Nanobody variants against a DUF2564 family protein

The target is a DUF2564 family protein from Paenibacillus sedimenti.

Target sequence, possibly one domain of the protein: MTHQDSSWQSQNPVSSAQNSVDNVHNAVSHAMTHPTPQTIQEAQNAITQAERAIAQAKAHHDQPAVQQAQDSLNQEKSRLQSIQ

Starting nanobody, numbered sequentially and not by an antibody scheme: DVQLVESGGGSVQAGGSLRLSCAASGRTSSIRLMAWFRQAPGKEREFVVAILLKSGKTSYADSVKGRFTISVDNAKDTVYLQMNSLKPEDTAVYYCAAFALRRGSGFLTDYWGLGTQVTVSS

Predicted complex (target, then binder):
Amino acid sequence: MTHQDSSWQSQNPVSSAQNSVDNVHNAVSHAMTHPTPQTIQEAQNAITQAERAIAQAKAHHDQPAVQQAQDSLNQEKSRLQSIQ
Amino acid sequence: DVQLVESGGGSVQAGGSLRLSCAASGRTSSIRLMAWFRQAPGKEREFVVAILLKSGKTSYADSVKGRFTISVDNAKDTVYLQMNSLKPEDTAVYYCAAFALRRGSGFLTDYWGLGTQVTVSS
């Protein structure tokens, strides 16, 4: 809600990566239920954003949490590929 | 890369039927999803129907559900749109779209036909 919360999120790259992977899960699940060009494109966009967030998180040397996010993202990419 | 040629458009009275065809050529083995969109004058292009070629699963816009049917032939290089119970509101240019895997990527890119006019009169 508040702009103050948005300005502080740049200091939590692992949390941003985890949230981005959650967004991928939701978008991929939607595309699997209702596969249209739009739902598939939204899933692809979410994947791209999660890849960027994971790359930023790797710069902070939090390897176990970042690896978990990467593994989860890889699982979601496979789920999307299964309907293509 | 992929070329799409639509046919079957025309004029019909409300309540009538038309069947559109879309023939794909080129890198057709990379196509994963085929779709129809439409655009009426002064309106944004809107989604009509899509089919996943792997499973045959379809998704229809609410406005056409029950009236339009998408199908694919055995070669999956041609998609059809059977349009029944046509209404004046269905008047539009209908576009065929193919969504194909980019080389070395799990992401799709889109290809479009030039469109075919459908006119439904009262």

All structures and binding outcomes here come from computation, and none has been measured.

The first variant is F107L, in CDR3, and the modelled interaction gets weaker. In the starting design, the binder's F107 lies against Q44 and I47 on a target helix. Leucine is still hydrophobic but lacks the broad, flat ring, so it may cover that surface less well. The variant has no reliable pose to confirm this, and F107 stays.

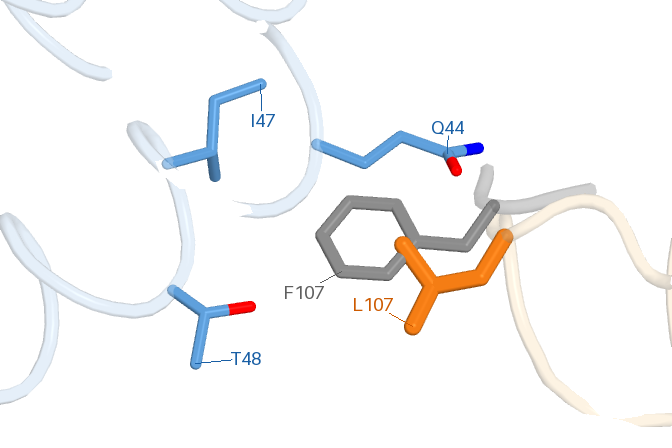
F107L beside target Q44, I47 and T48, with the old side chain in gray, the new one in orange and target residues in blue. The close-ups each come from a single predicted structure, whose polar contacts are dashed; the description keeps to bonds found in a majority of the models.

With L108S, one position further along CDR3, the modelled interaction gets much weaker. The leucine rests against Q84, the last residue of the target sequence, while the serine cannot be placed with confidence. A small polar side chain probably gives up nonpolar packing that this part of the loop relies on.

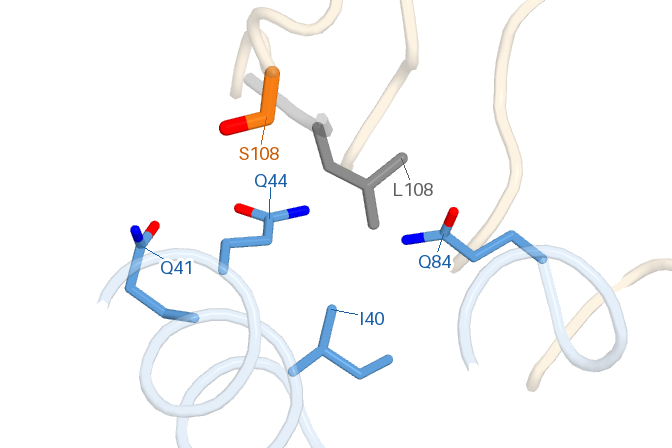
L108S laid onto the earlier design's pose, with target I40, Q41, Q44 and Q84.

F107P makes the modelled interaction much weaker. The ring that covers target Q44 and I47 is removed, and no dependable pose emerges. Proline also restricts the backbone and has no amide hydrogen, so a distorted CDR3 could explain why it costs more than leucine does.

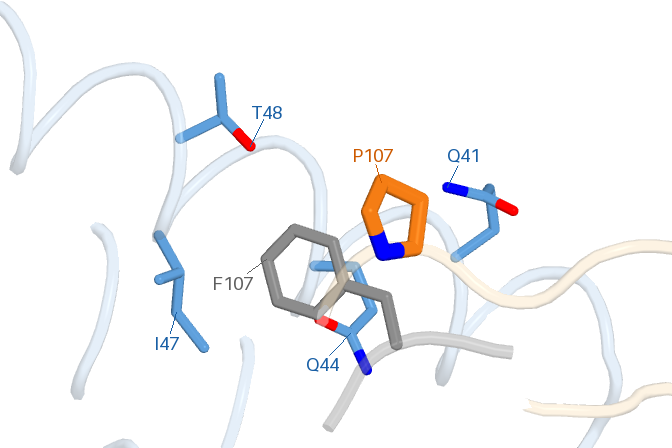
F107P with target Q41, Q44, I47 and T48.

The next variant carries S59H in CDR2, and its modelled interaction is much weaker. The binder's S59 forms a hydrogen bond to the backbone of target P35, in a loop between helices. Histidine can form hydrogen bonds too, but its ring may be too large for a spot that suits a short hydroxyl. Its placement is uncertain, so crowding is only an inference.

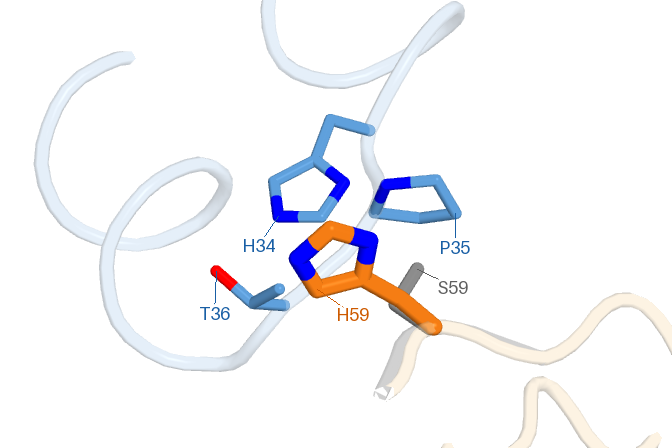
S59H laid onto the earlier design's pose, with target H34, P35 and T36.

G106Q, in CDR3, also leaves the modelled interaction much weaker. The glycine only grazes target Q44 and Q84, and the glutamine variant yields no trustworthy pose. With so little direct contact to lose, the likelier explanation is that the loop needs glycine's small size or its unusual backbone freedom.

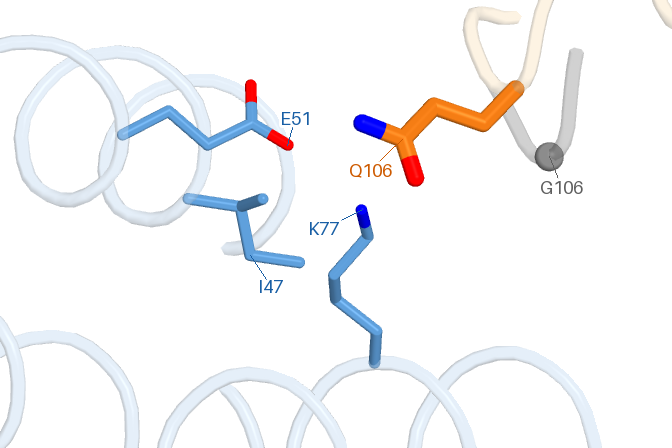
G106Q with target I47, E51 and K77.

With F99Y, in CDR3, the modelled interaction gets stronger. Both rings sit against target P37, a favorable kind of pairing because an aromatic face stacks well on proline. The added hydroxyl shows no new bond to the target, so the contacts do not explain the gain. This variant becomes the best design so far, and Y99 is carried forward.

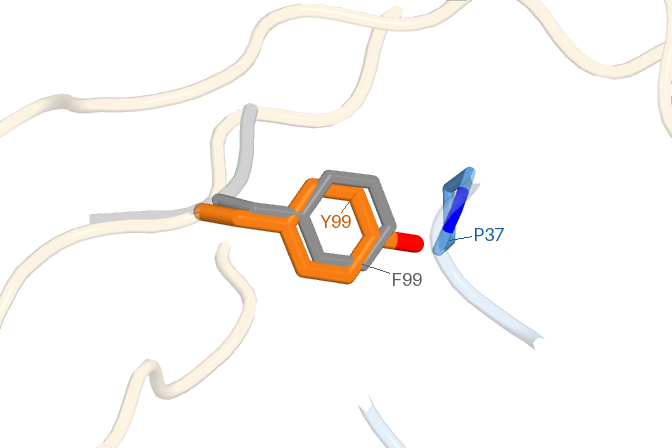
F99Y beside target P37.

On that background, G106P makes the modelled interaction much weaker. The glycine now only brushes target Q84, and the proline's position is unresolved. Both glutamine and proline add bulk and narrow the available backbone angles, which fits the idea that glycine lets CDR3 present the neighboring F107 and L108 to the target.

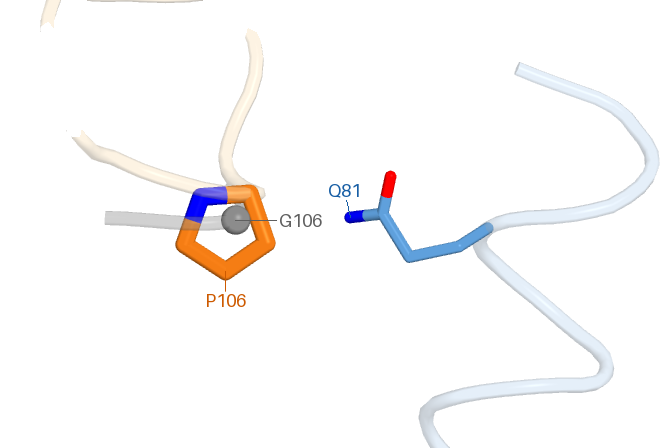
G106P beside target Q81.

The modelled interaction gets weaker with K54S, in CDR2. The lysine hydrogen-bonds to the backbone of target S82 and lies along Q84. Serine bonds to the backbone of target I83 instead and lacks the Q84 packing, while the binder's K57 loses its bond to the backbone of target T33. Lysine's length may let CDR2 reach the end of the target chain without disturbing its other contacts.

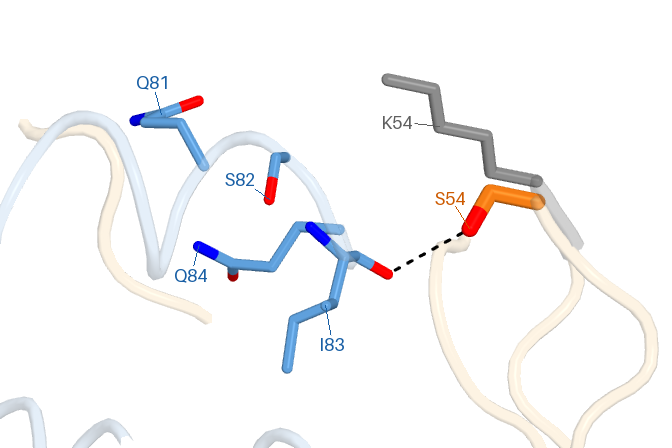
K54S with target Q81, S82, I83 and Q84.

L52I, also in CDR2, gives a weaker modelled interaction. Leucine touches both P35 and I83 of the target, bridging the loop and the last helix, whereas isoleucine keeps only P35. The two side chains have the same atoms, so shape is the probable cause: isoleucine branches closer to the backbone and carries less bulk at its tip.

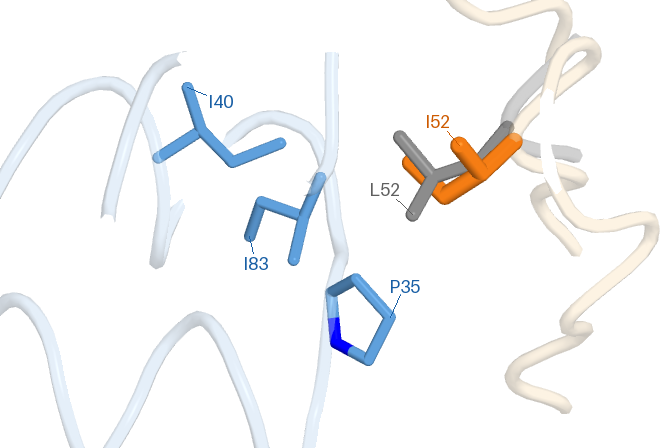
L52I with target P35, I40 and I83.

For K57L, in CDR2, the modelled interaction is much weaker. The lysine runs alongside target P35 and hydrogen-bonds to the backbone of target M32 and T33. Leucine has no amine and replaces a long, flexible chain with a shorter, forked one. Either difference could matter, and without a credible pose this variant cannot separate them.

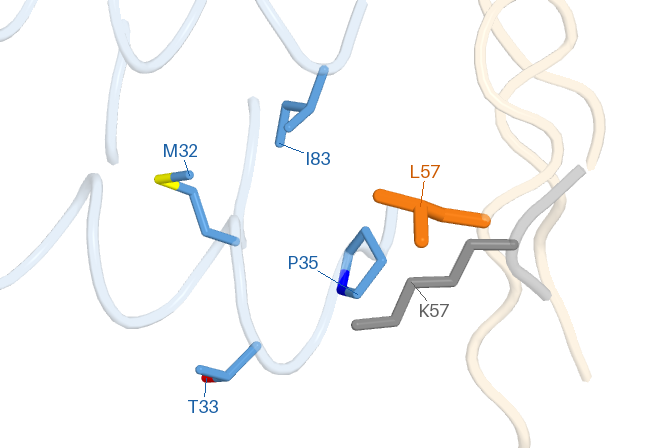
K57L with target M32, T33, P35 and I83.

L52F weakens the modelled interaction. Leucine fits against target P35 and I83, but the prediction does not settle on an arrangement for phenylalanine. Since an isomer and a larger ring both lose ground, this site seems to select for leucine's shape beyond simple hydrophobicity.

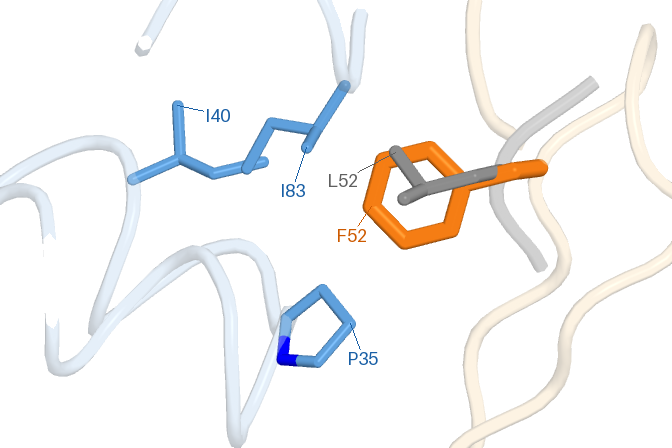
L52F with target P35, I40 and I83.

Next is L108Y, and the modelled interaction gets weaker. In the best design so far, L108 leans on target Q84 and its backbone hydrogen-bonds to target Q44. Tyrosine reaches target I40 and forms a hydrogen bond to Q84, but the Q44 bond disappears. Elsewhere, binder F107 leaves target I47, binder K57 loses its bond to target T33, and binder S59 touches target P35 without bonding to it. The larger ring appears to make its own contacts by shifting the rest of the interface.

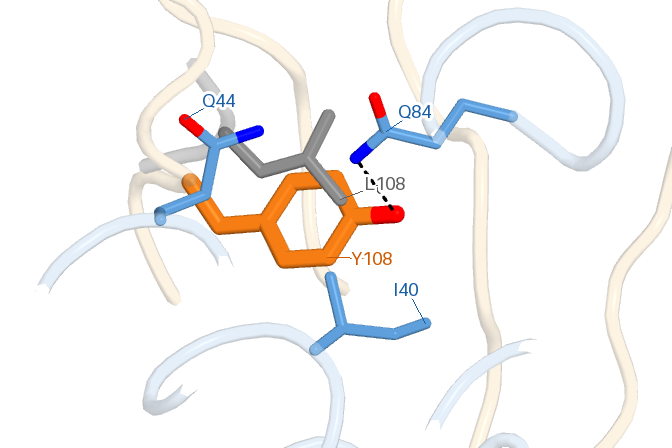
L108Y with target I40, Q44 and Q84.

L33M, in CDR1, makes the modelled interaction stronger. Leucine meets only P37 on the target, while methionine keeps that contact and extends to T36 and I40. Its longer, unbranched side chain can plausibly follow the surface where the target loop turns into a helix. M33 joins Y99 in the best design so far.

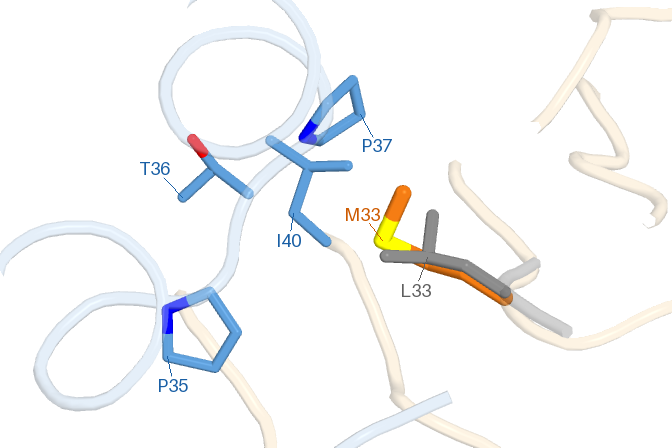
L33M with target P35, T36, P37 and I40.

With L101Y, in CDR3, the modelled interaction becomes much weaker. The leucine makes only glancing contact with target Q84. Tyrosine forms hydrogen bonds to target Q81 and Q84, but the binder's K54 loses its bond to the backbone of target S82. Bonds to flexible glutamines, which water can also satisfy, may be a poor exchange for that backbone contact.

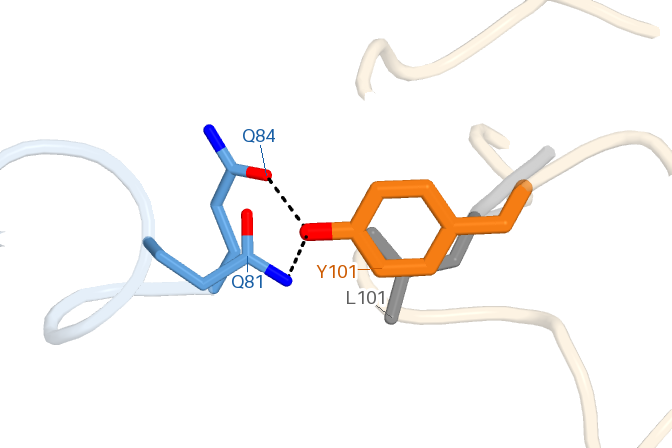
L101Y with target Q81 and Q84.

The neighboring CDR3 edit R102Q gives a stronger modelled interaction. Neither arginine nor glutamine has a persistent contact with the target, so the contacts offer no explanation. Removing a positive charge might act indirectly, through electrostatics or loop conformation. The best design so far now carries L33M+F99Y+R102Q.

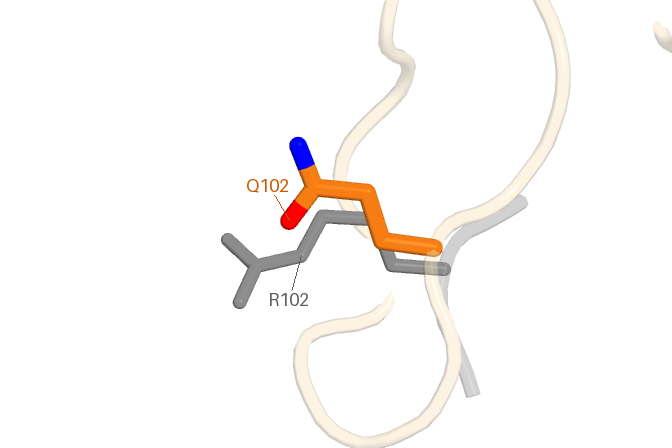
R102Q, with no target residue near enough to be drawn.

R32M, in CDR1, leaves the modelled interaction much weaker. Methionine lies against target Q84 just as arginine does, but other contacts change. Binder G106 gains a backbone hydrogen bond to target Q44, and binder L108 moves from target Q84 to I40. Binder K57 loses its bond to target T33, and binder F107 no longer reaches target I47. Arginine may help hold the overall alignment, perhaps through its positive charge near the end of the target chain.

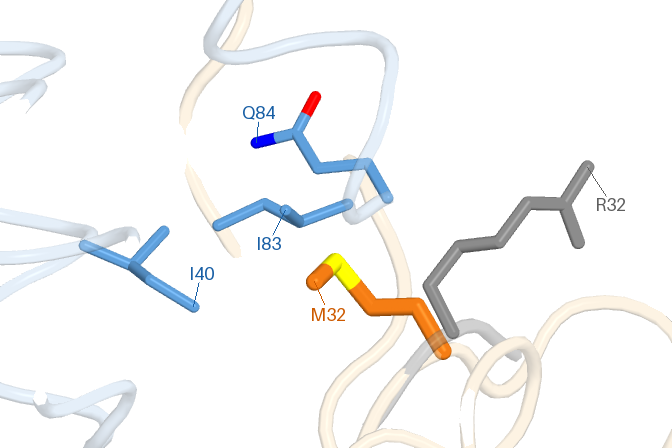
R32M with target I40, I83 and Q84.

F107L comes up again, now on the L33M+F99Y+R102Q background, and the modelled interaction gets much weaker. This time there is a pose to read: leucine keeps the contact with target Q44 but loses the one with I47. That supports the inference that phenylalanine's ring is needed to span the helix surface as far as the hydrophobic isoleucine.

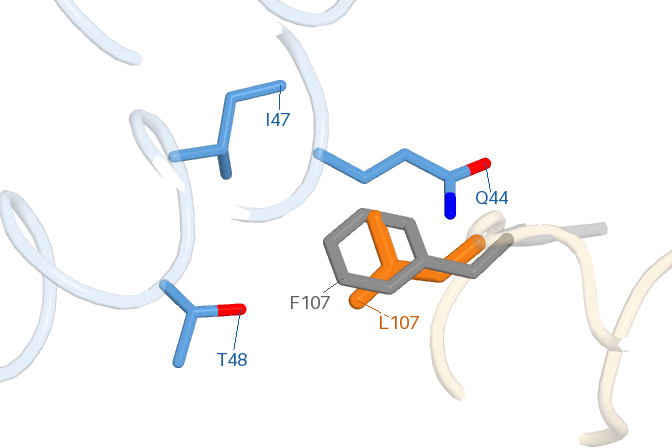
F107L with target Q44, I47 and T48.

The modelled interaction is much weaker with Y99N. Tyrosine sits against target P37, and the asparagine variant cannot be positioned reliably. Phenylalanine and tyrosine both make this contact, so the ring is probably the main requirement, and a small polar side chain does not replace it.

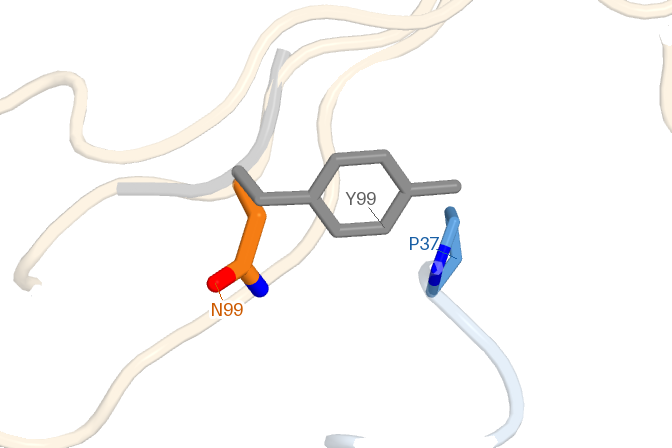
Y99N laid onto the earlier design's pose, with target P37.

K57M leaves the modelled interaction about the same. Methionine preserves lysine's packing against target P35 but cannot make its hydrogen bond to the backbone of target T33. That bond therefore seems dispensable, and the large loss with K57L more likely reflects leucine's shorter, branched shape, although the two edits are made on different backgrounds. With no gain, K57 stays.

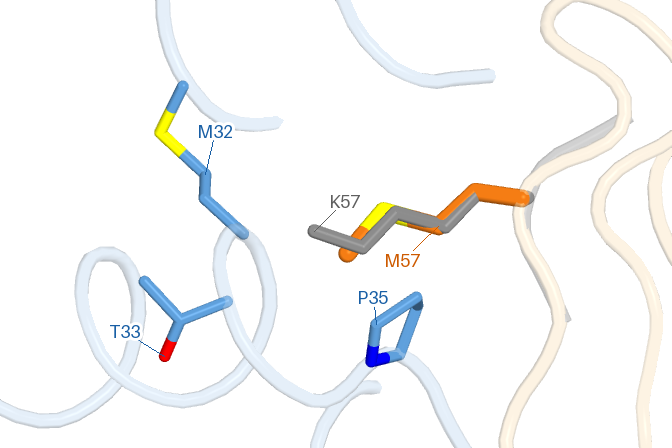
K57M with target M32, T33 and P35.

The best design overall is L33M+F99Y+R102Q. Its modelled interaction is much stronger than that of the starting nanobody, and its interface is predicted with moderate confidence.

Final sequence: DVQLVESGGGSVQAGGSLRLSCAASGRTSSIRMMAWFRQAPGKEREFVVAILLKSGKTSYADSVKGRFTISVDNAKDTVYLQMNSLKPEDTAVYYCAAYALQRGSGFLTDYWGLGTQVTVSS

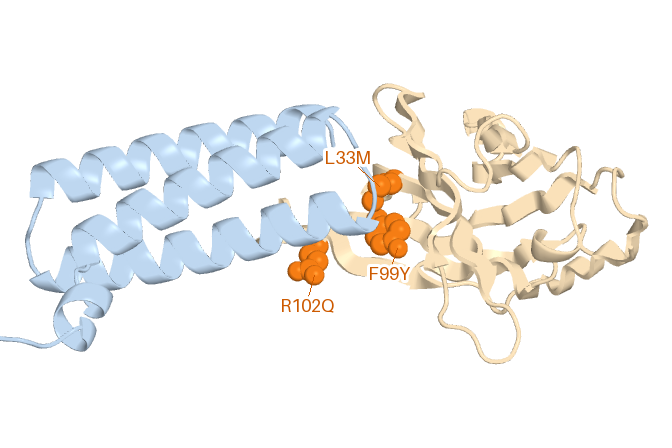
The whole final complex, with the target in pale blue, the binder in pale orange and the side chains of L33M+F99Y+R102Q as orange spheres.

The predictions favor a binder that surrounds target P35, T36 and P37 with aromatic and flexible nonpolar side chains. Binder F37 and F47 in the framework, neither of them varied, meet target P37 together with a ring at binder position 99, where tyrosine does best of those tried. Methionine at binder position 33 extends this patch to target I40. Beside target P35, the favored binder residues are a small hydrogen-bonding serine at 59 and a long, unbranched lysine or methionine at 57.

On the target helix bearing Q44 and I47, the predictions favor binder F107, flanked by glycine at 106 and leucine at 108. Around target S82, I83 and Q84, they favor leucine at binder position 52 and the long, positively charged R32 and K54. Glutamine is preferred to arginine at binder position 102, without any steady contact.

The changes to avoid in the binder, according to the predictions, are removing the rings at 99 and 107, replacing G106, shortening 32 or 54, putting leucine at 57, enlarging 59 or 101, and altering the size or shape of the leucines at 52 and 108. A new hydrogen bond is no guarantee of a stronger modelled interaction, since the variants that gain one near the end of the target chain while losing established contacts all fare worse.